User: One arginine on a helix of Very short patch repair endonuclease meets a leucine, an aspartate and a phenylalanine of my starting minibinder.

The target sequence is: MPARLGPPPEPSSAAVSRSMKGNKARNTKPELELRRLLREAGYPGYRLHWKKAPGHPDIAYPGRRVAIFVNGCYWHRCPHCRPPSPKANSQFWERKFELNQERDARKQRELEEAEWTVLVVWECELREEPNRVLAVILGVLGRKR

The starting binder is: MTEKELIKEARRIARALRENGDNDPYKIIPVEEPEEKFKVVIDYPLFAVLLKENGLIYLRRKQ

In silico complex, binder last:
Amino acid sequence: MPARLGPPPEPSSAAVSRSMKGNKARNTKPELELRRLLREAGYPGYRLHWKKAPGHPDIAYPGRRVAIFVNGCYWHRCPHCRPPSPKANSQFWERKFELNQERDARKQRELEEAEWTVLVVWECELREEPNRVLAVILGVLGRKR
Amino acid sequence: MTEKELIKEARRIARALRENGDNDPYKIIPVEEPEEKFKVVIDYPLFAVLLKENGLIYLRRKQ
């Protein structure tokens, strides 16, 4: 049962594995929700975790050169919802978060250098304001058809 | 993308937001910082959309 996975981590293996699972690279709940919204809005032609785009964006429209990252607030350290940090092993977790943020910045820079338009969507923004998030994305896609 | 192209993109995004019901007044602000982290900002009262030279767009609440 997922709820029982909140106990304090052992010297890392299980808790790190569960935390990395919560930061799984594919098919997170917010990713699935945004994909549904995009399909319903008439834009079903995206690619998922497309390997030919720098940074392997969660959602890509290659012909338009639009890449979308759907950031989980916990792992990507959303400044607005301020997710809690583990108190145990705080130096380990601080380093983990820093490395994740550095990886995020690198992926975005690589896409920018390849002239992709990059959208970063926080899961909290998608949960609280899905229509606003969608409208921004639709404006970026710019299609009149 | 040039600054003019980014401003055009910003206007397109603002139009889409208005069509979705975001009718608050906003400003489209070119940013000329040496590091150019954001080239154009669509500045609404409660959120912003941030655009870079090569199209990095970031929806950010101001709360």

How do they fit together?

Advisor: That is target Arg132. The binder's first helix lies against the target helix carrying it, while the binder's fourth strand pairs with target Val118 and Val120. All structures and binding outcomes here are computed predictions, not laboratory measurements.

User: Binder Phe47, in the third strand, rests against target Arg132. How does isoleucine in place of Phe47 compare with the start?

Advisor: Its predicted affinity falls far short, and no reliable pose emerges. A flat ring probably supports the arginine better than a branched chain does.

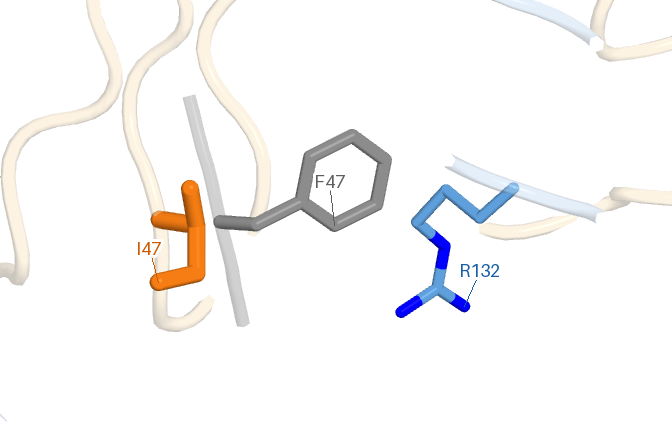
Isoleucine (orange) in place of binder Phe47 (gray), overlaid on the earlier pose, with target Arg132 (blue). Dashes in these pictures mark polar contacts in a single prediction; the description keeps to bonds found in a majority of the models.

User: Binder Asn54, in a loop, contacts target Glu112. What is the outcome of serine in place of Asn54?

Advisor: A large predicted improvement, making this the running best. Serine keeps the contact and adds a hydrogen bond to Glu112, so its short hydroxyl side chain seems well placed for the carboxylate.

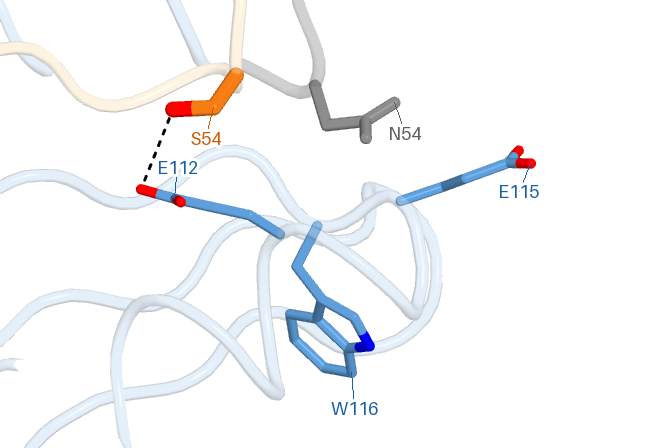
Serine in place of binder Asn54, with target Glu112, Glu115 and Trp116.

User: Binder Tyr58, in the fourth strand, lies against target Val120. Does lysine in place of Tyr58 enhance binding?

Advisor: No, it sharply reduces predicted binding and leaves the pose uncertain. Losing the ring's packing may be costly in this particular design.

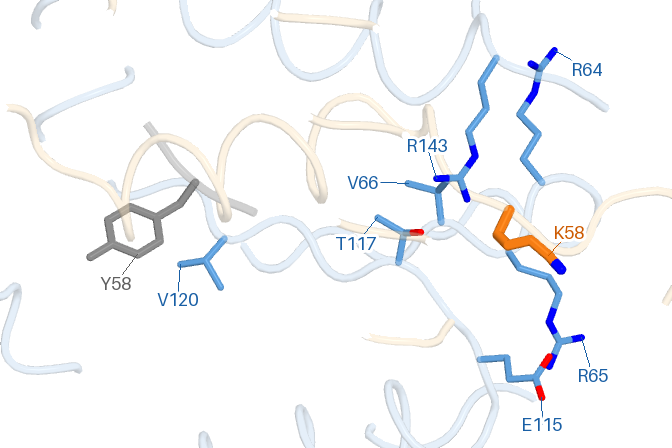
Lysine in place of binder Tyr58, overlaid on the earlier pose, with target residues including Thr117 and Val120.

User: Binder Ala16, in the first helix, grazes target Ala135 and Gly139. How does phenylalanine in place of Ala16 compare with the running best?

Advisor: It is predicted to fall far short, with no dependable placement. The helices probably approach too closely here to admit a larger side chain.

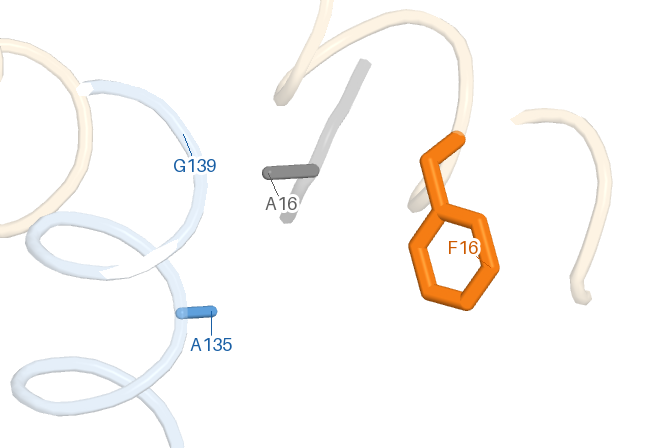
Phenylalanine in place of binder Ala16, overlaid on the earlier pose, with target Ala135 and Gly139.

User: Binder Gly55 starts the fourth strand with a backbone hydrogen bond to target Val118. What comes of tyrosine in place of Gly55?

Advisor: A large reduction in modelled binding, without a clear pose. Glycine may allow a backbone shape that leads the loop into strand pairing.

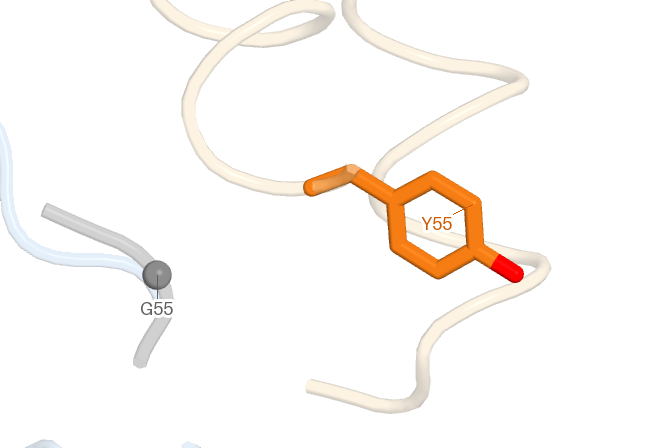
Tyrosine in place of binder Gly55, overlaid on the earlier pose.

User: Binder Leu17, in the first helix, nestles against target Arg132, Ala135 and Val136. Does tyrosine in place of Leu17 enhance binding?

Advisor: No, predicted binding drops steeply, and the docking is unresolved. The longer, polar-tipped ring likely fits this compact, largely nonpolar patch poorly.

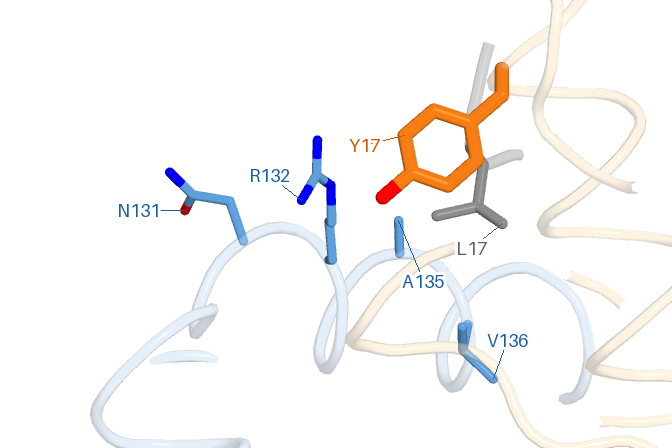
Tyrosine in place of binder Leu17, overlaid on the earlier pose, with target Asn131, Arg132, Ala135 and Val136.

User: Binder Leu56, in the fourth strand, covers target Val118. How does serine in place of Leu56 compare?

Advisor: It falls short of the running best in predicted affinity. Serine touches Val118 and hydrogen-bonds to its backbone and to target Glu112. Other contacts appear too, but binder Gly55 loses its backbone bond to Val118, and binder Val49 and Ile57 lose contact with target Val136 and Thr117, respectively. The new bonds apparently cannot offset the disturbed pairing and packing.

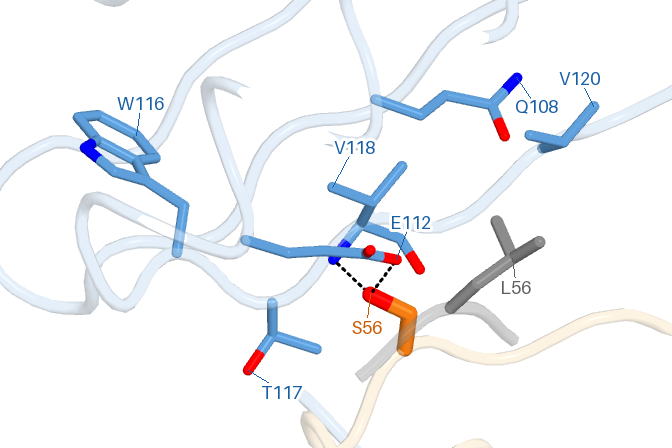
Serine in place of binder Leu56, with target residues including Gln108, Glu112 and Val118.

User: What is the outcome of valine in place of Ala16, the binder residue skimming target Ala135 and Gly139?

Advisor: A large predicted reduction, with no trustworthy pose. Even modest extra bulk seems too much here, and valine also suits helices less well than alanine.

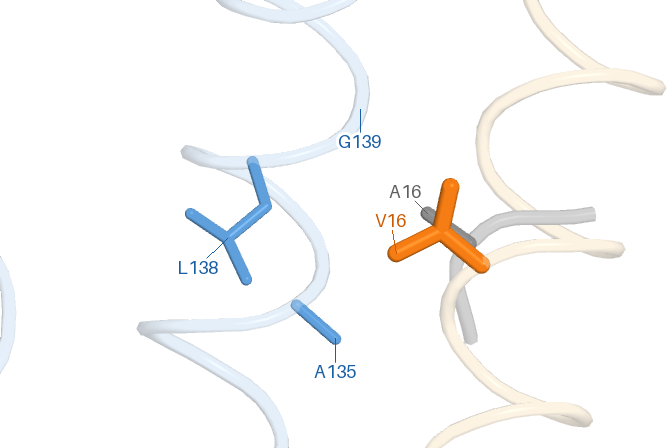
Valine in place of binder Ala16, with target Ala135, Leu138 and Gly139.

User: Does threonine in place of Leu56, the binder residue covering target Val118, enhance binding?

Advisor: No, it greatly reduces computed binding. Threonine touches Val118 and hydrogen-bonds to target Glu112, but binder Gly55 again loses its backbone bond and binder Val49 its packing. Leucine may seat the strand better than small polar residues do. The contacts do not clearly explain why threonine costs more than serine.

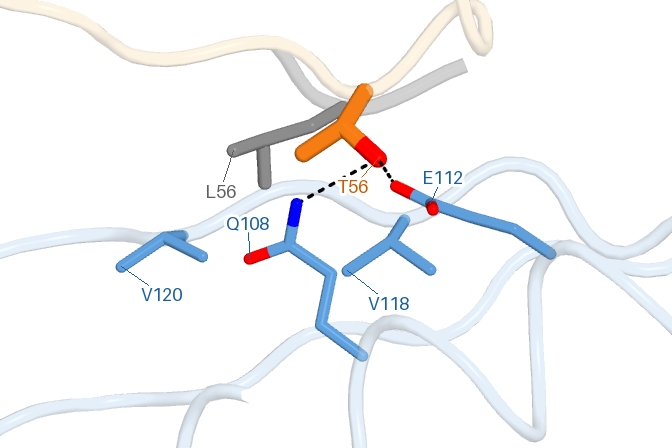
Threonine in place of binder Leu56, with target Gln108, Glu112, Val118 and Val120.

User: Binder Arg60, in the fourth strand, leans on target His80. How does histidine in place of Arg60 compare?

Advisor: It is predicted to trail the running best by a wide margin. Histidine still meets His80, and binder Arg12 gains contact with target Gly142, so the contacts do not explain the loss. Arginine's charge or reach may matter.

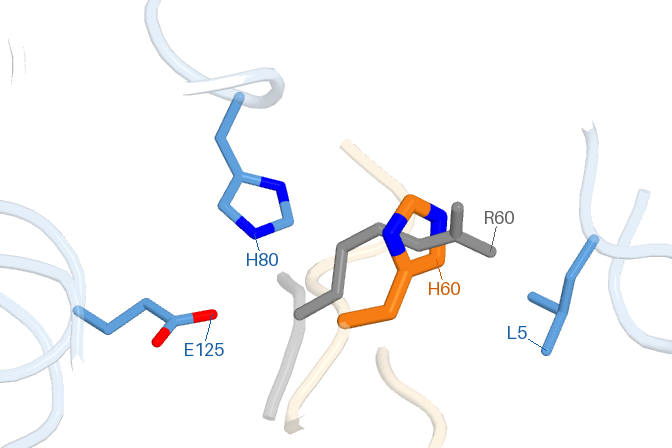
Histidine in place of binder Arg60, with target Leu5, His80 and Glu125.

User: In the running best, binder Arg61, in the same strand, only brushes target His80, Cys124, Glu125 and Glu128. What comes of tyrosine in place of Arg61?

Advisor: A steep reduction in expected binding, with the pose in doubt. A flexible positive side chain plausibly suits these glutamates even without close contact.

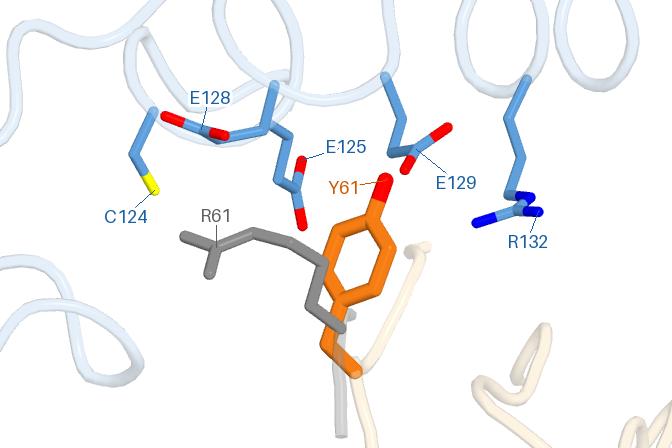
Tyrosine in place of binder Arg61, with target residues including Cys124, Glu125 and Glu128.

User: Binder Ile13, in the first helix, contacts target Val136 and Val140, while binder Tyr58 meets target Val120. Does methionine in place of Ile13, with glutamine in place of Tyr58, enhance binding?

Advisor: No, predicted binding is much weaker, and no convincing pose forms. Methionine may fit the valines less snugly, but neither edit can be blamed separately.

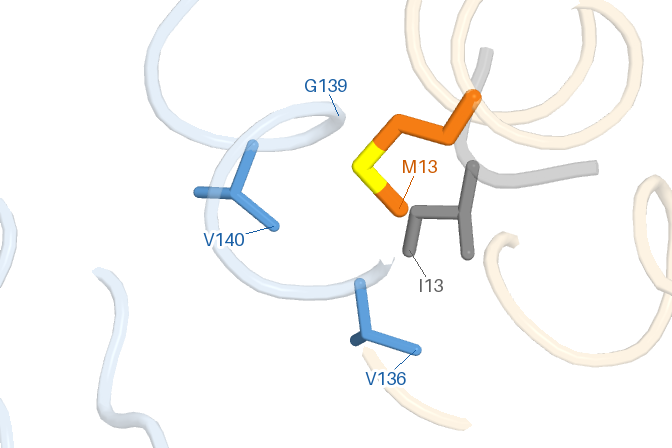
Methionine in place of binder Ile13, overlaid on the earlier pose, with target Val136, Gly139 and Val140.

User: How does tyrosine in place of Leu56, at the binder's contact with target Val118, compare with the running best?

Advisor: Its modelled affinity falls far short, and its placement is unreliable. Taken with serine and threonine, this suggests a preference for a medium-sized nonpolar side chain.

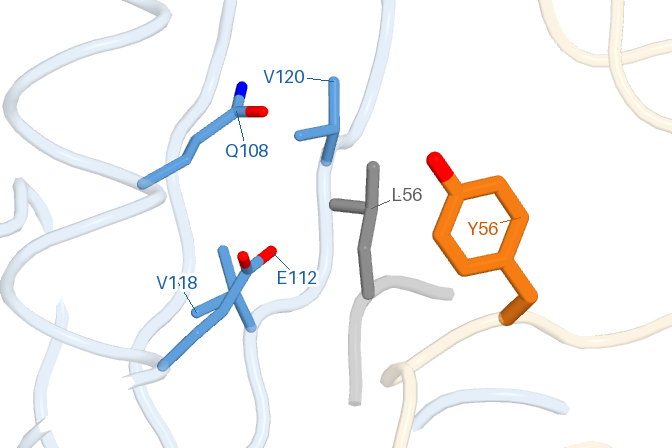
Tyrosine in place of binder Leu56, overlaid on the earlier pose, with target Gln108, Glu112, Val118 and Val120.

User: Binder Leu59, in the fourth strand, sits against target Glu125 and Arg132. What is the outcome of isoleucine in place of Leu59?

Advisor: A reduction in predicted binding. Isoleucine keeps Glu125 but trades Arg132 for target Val133 and Val136. Leucine's shape may matter more than added nonpolar contact.

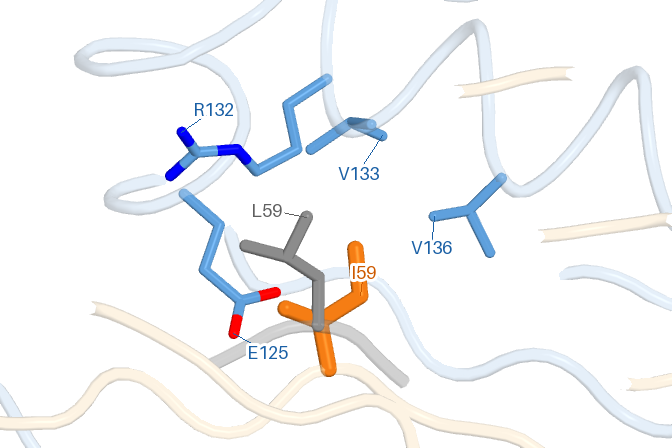
Isoleucine in place of binder Leu59, with target Glu125, Arg132, Val133 and Val136.

User: Does proline in place of Arg61, the binder residue lightly touching target His80, Cys124, Glu125 and Glu128, enhance binding?

Advisor: No, it is expected to weaken binding greatly, and the pose is unsettled. Like tyrosine, proline removes a possibly useful charge, and it may also distort the strand.

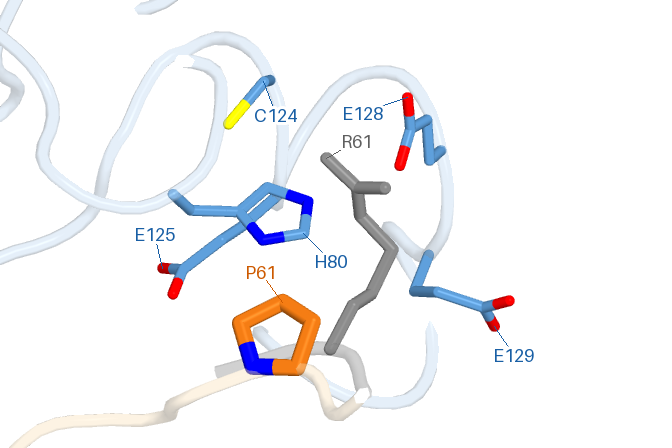
Proline in place of binder Arg61, with target residues including His80, Glu125 and Glu128.

User: Binder Leu50, in the third strand, has no consistent target contact. How does glutamate in place of Leu50 compare?

Advisor: It is predicted to outperform the running best, so Glu50 is carried forward with Ser54. Glutamate makes no lasting target contact either, leaving the gain unexplained. An effect on the binder's fold or overall charge is possible.

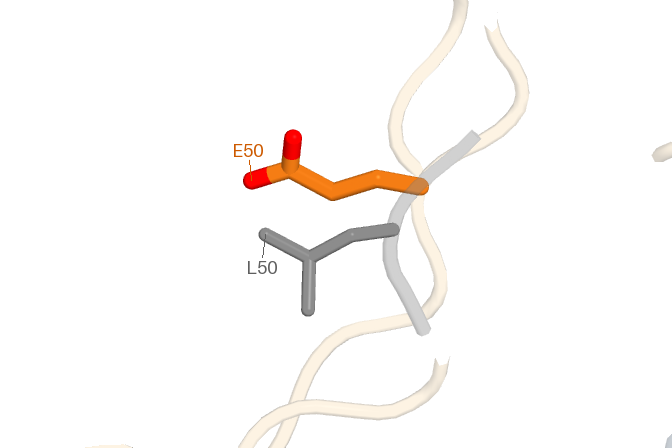
Glutamate in place of binder Leu50.

User: Binder Glu9, in the first helix, grazes target Gly139 and Val140, and binder Tyr58 now only skims target Val120. What comes of leucine in place of Glu9, with lysine in place of Tyr58?

Advisor: A predicted improvement, and both edits join the running best. Each new side chain only brushes the same neighbours. Elsewhere, binder Arg12 gains hydrogen bonds to the backbone of target Gly139 and Val140, and binder Arg61 forms a salt bridge with target Glu128, which may explain the gain. Neither edit earns separate credit. Since Lys58 fares badly without Leu9 and Glu50, its effect appears to depend on context.

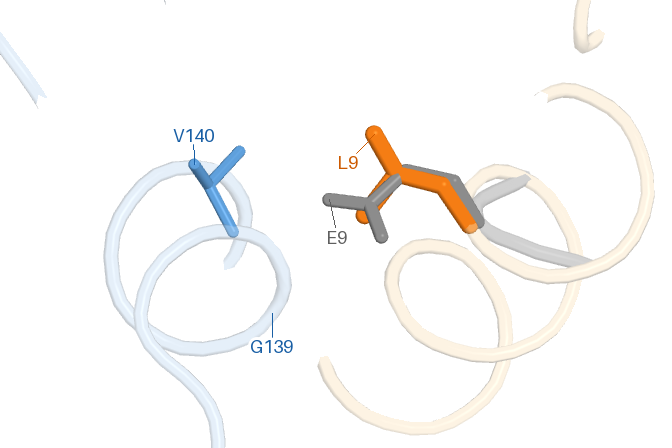
Leucine in place of binder Glu9, with target Gly139 and Val140.

User: Which design ranks highest overall?

Advisor: The variant with Leu9, Glu50, Ser54 and Lys58, whose predicted binding is far better than the start's and whose interface is modelled with confidence.

Its sequence is: MTEKELIKLARRIARALRENGDNDPYKIIPVEEPEEKFKVVIDYPLFAVELKESGLIKLRRKQ

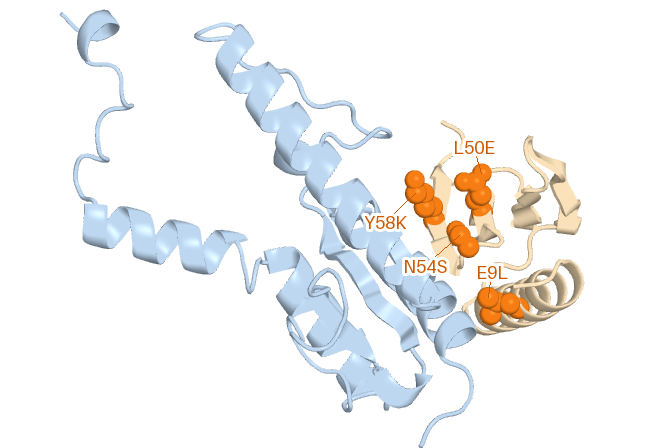
The final complex, with the target pale blue, the binder pale orange and side chains that differ from the start as orange spheres.

User: What does this target want from a binder?

Advisor: The predictions favor a paired strand beside a closely packed helix. Binder Gly55 and Ile57 supply the backbone bonds along target Val118 and Val120, with a medium-sized nonpolar Leu56 over Val118 and a small hydroxyl, Ser54, at target Glu112. Aliphatic binder Ile13, Leu17 and Val49 gather around target Val136, while target Arg132 takes the ring of Phe47, the charge of Asp22 and the packing of Leu59. At the edges, binder Arg12, Arg60 and Arg61 reach the target's helix end, His80 and Glu128, respectively. Of these, Arg12, Asp22, Val49 and Ile57 are supported by modelled contacts alone.

The predictions disfavor extra bulk at binder positions 16, 17 and 55, small polar residues or tyrosine at 56, isoleucine at 47 or 59, and giving up the arginines at 60 and 61. They also argue against adding hydrogen bonds at the expense of strand pairing.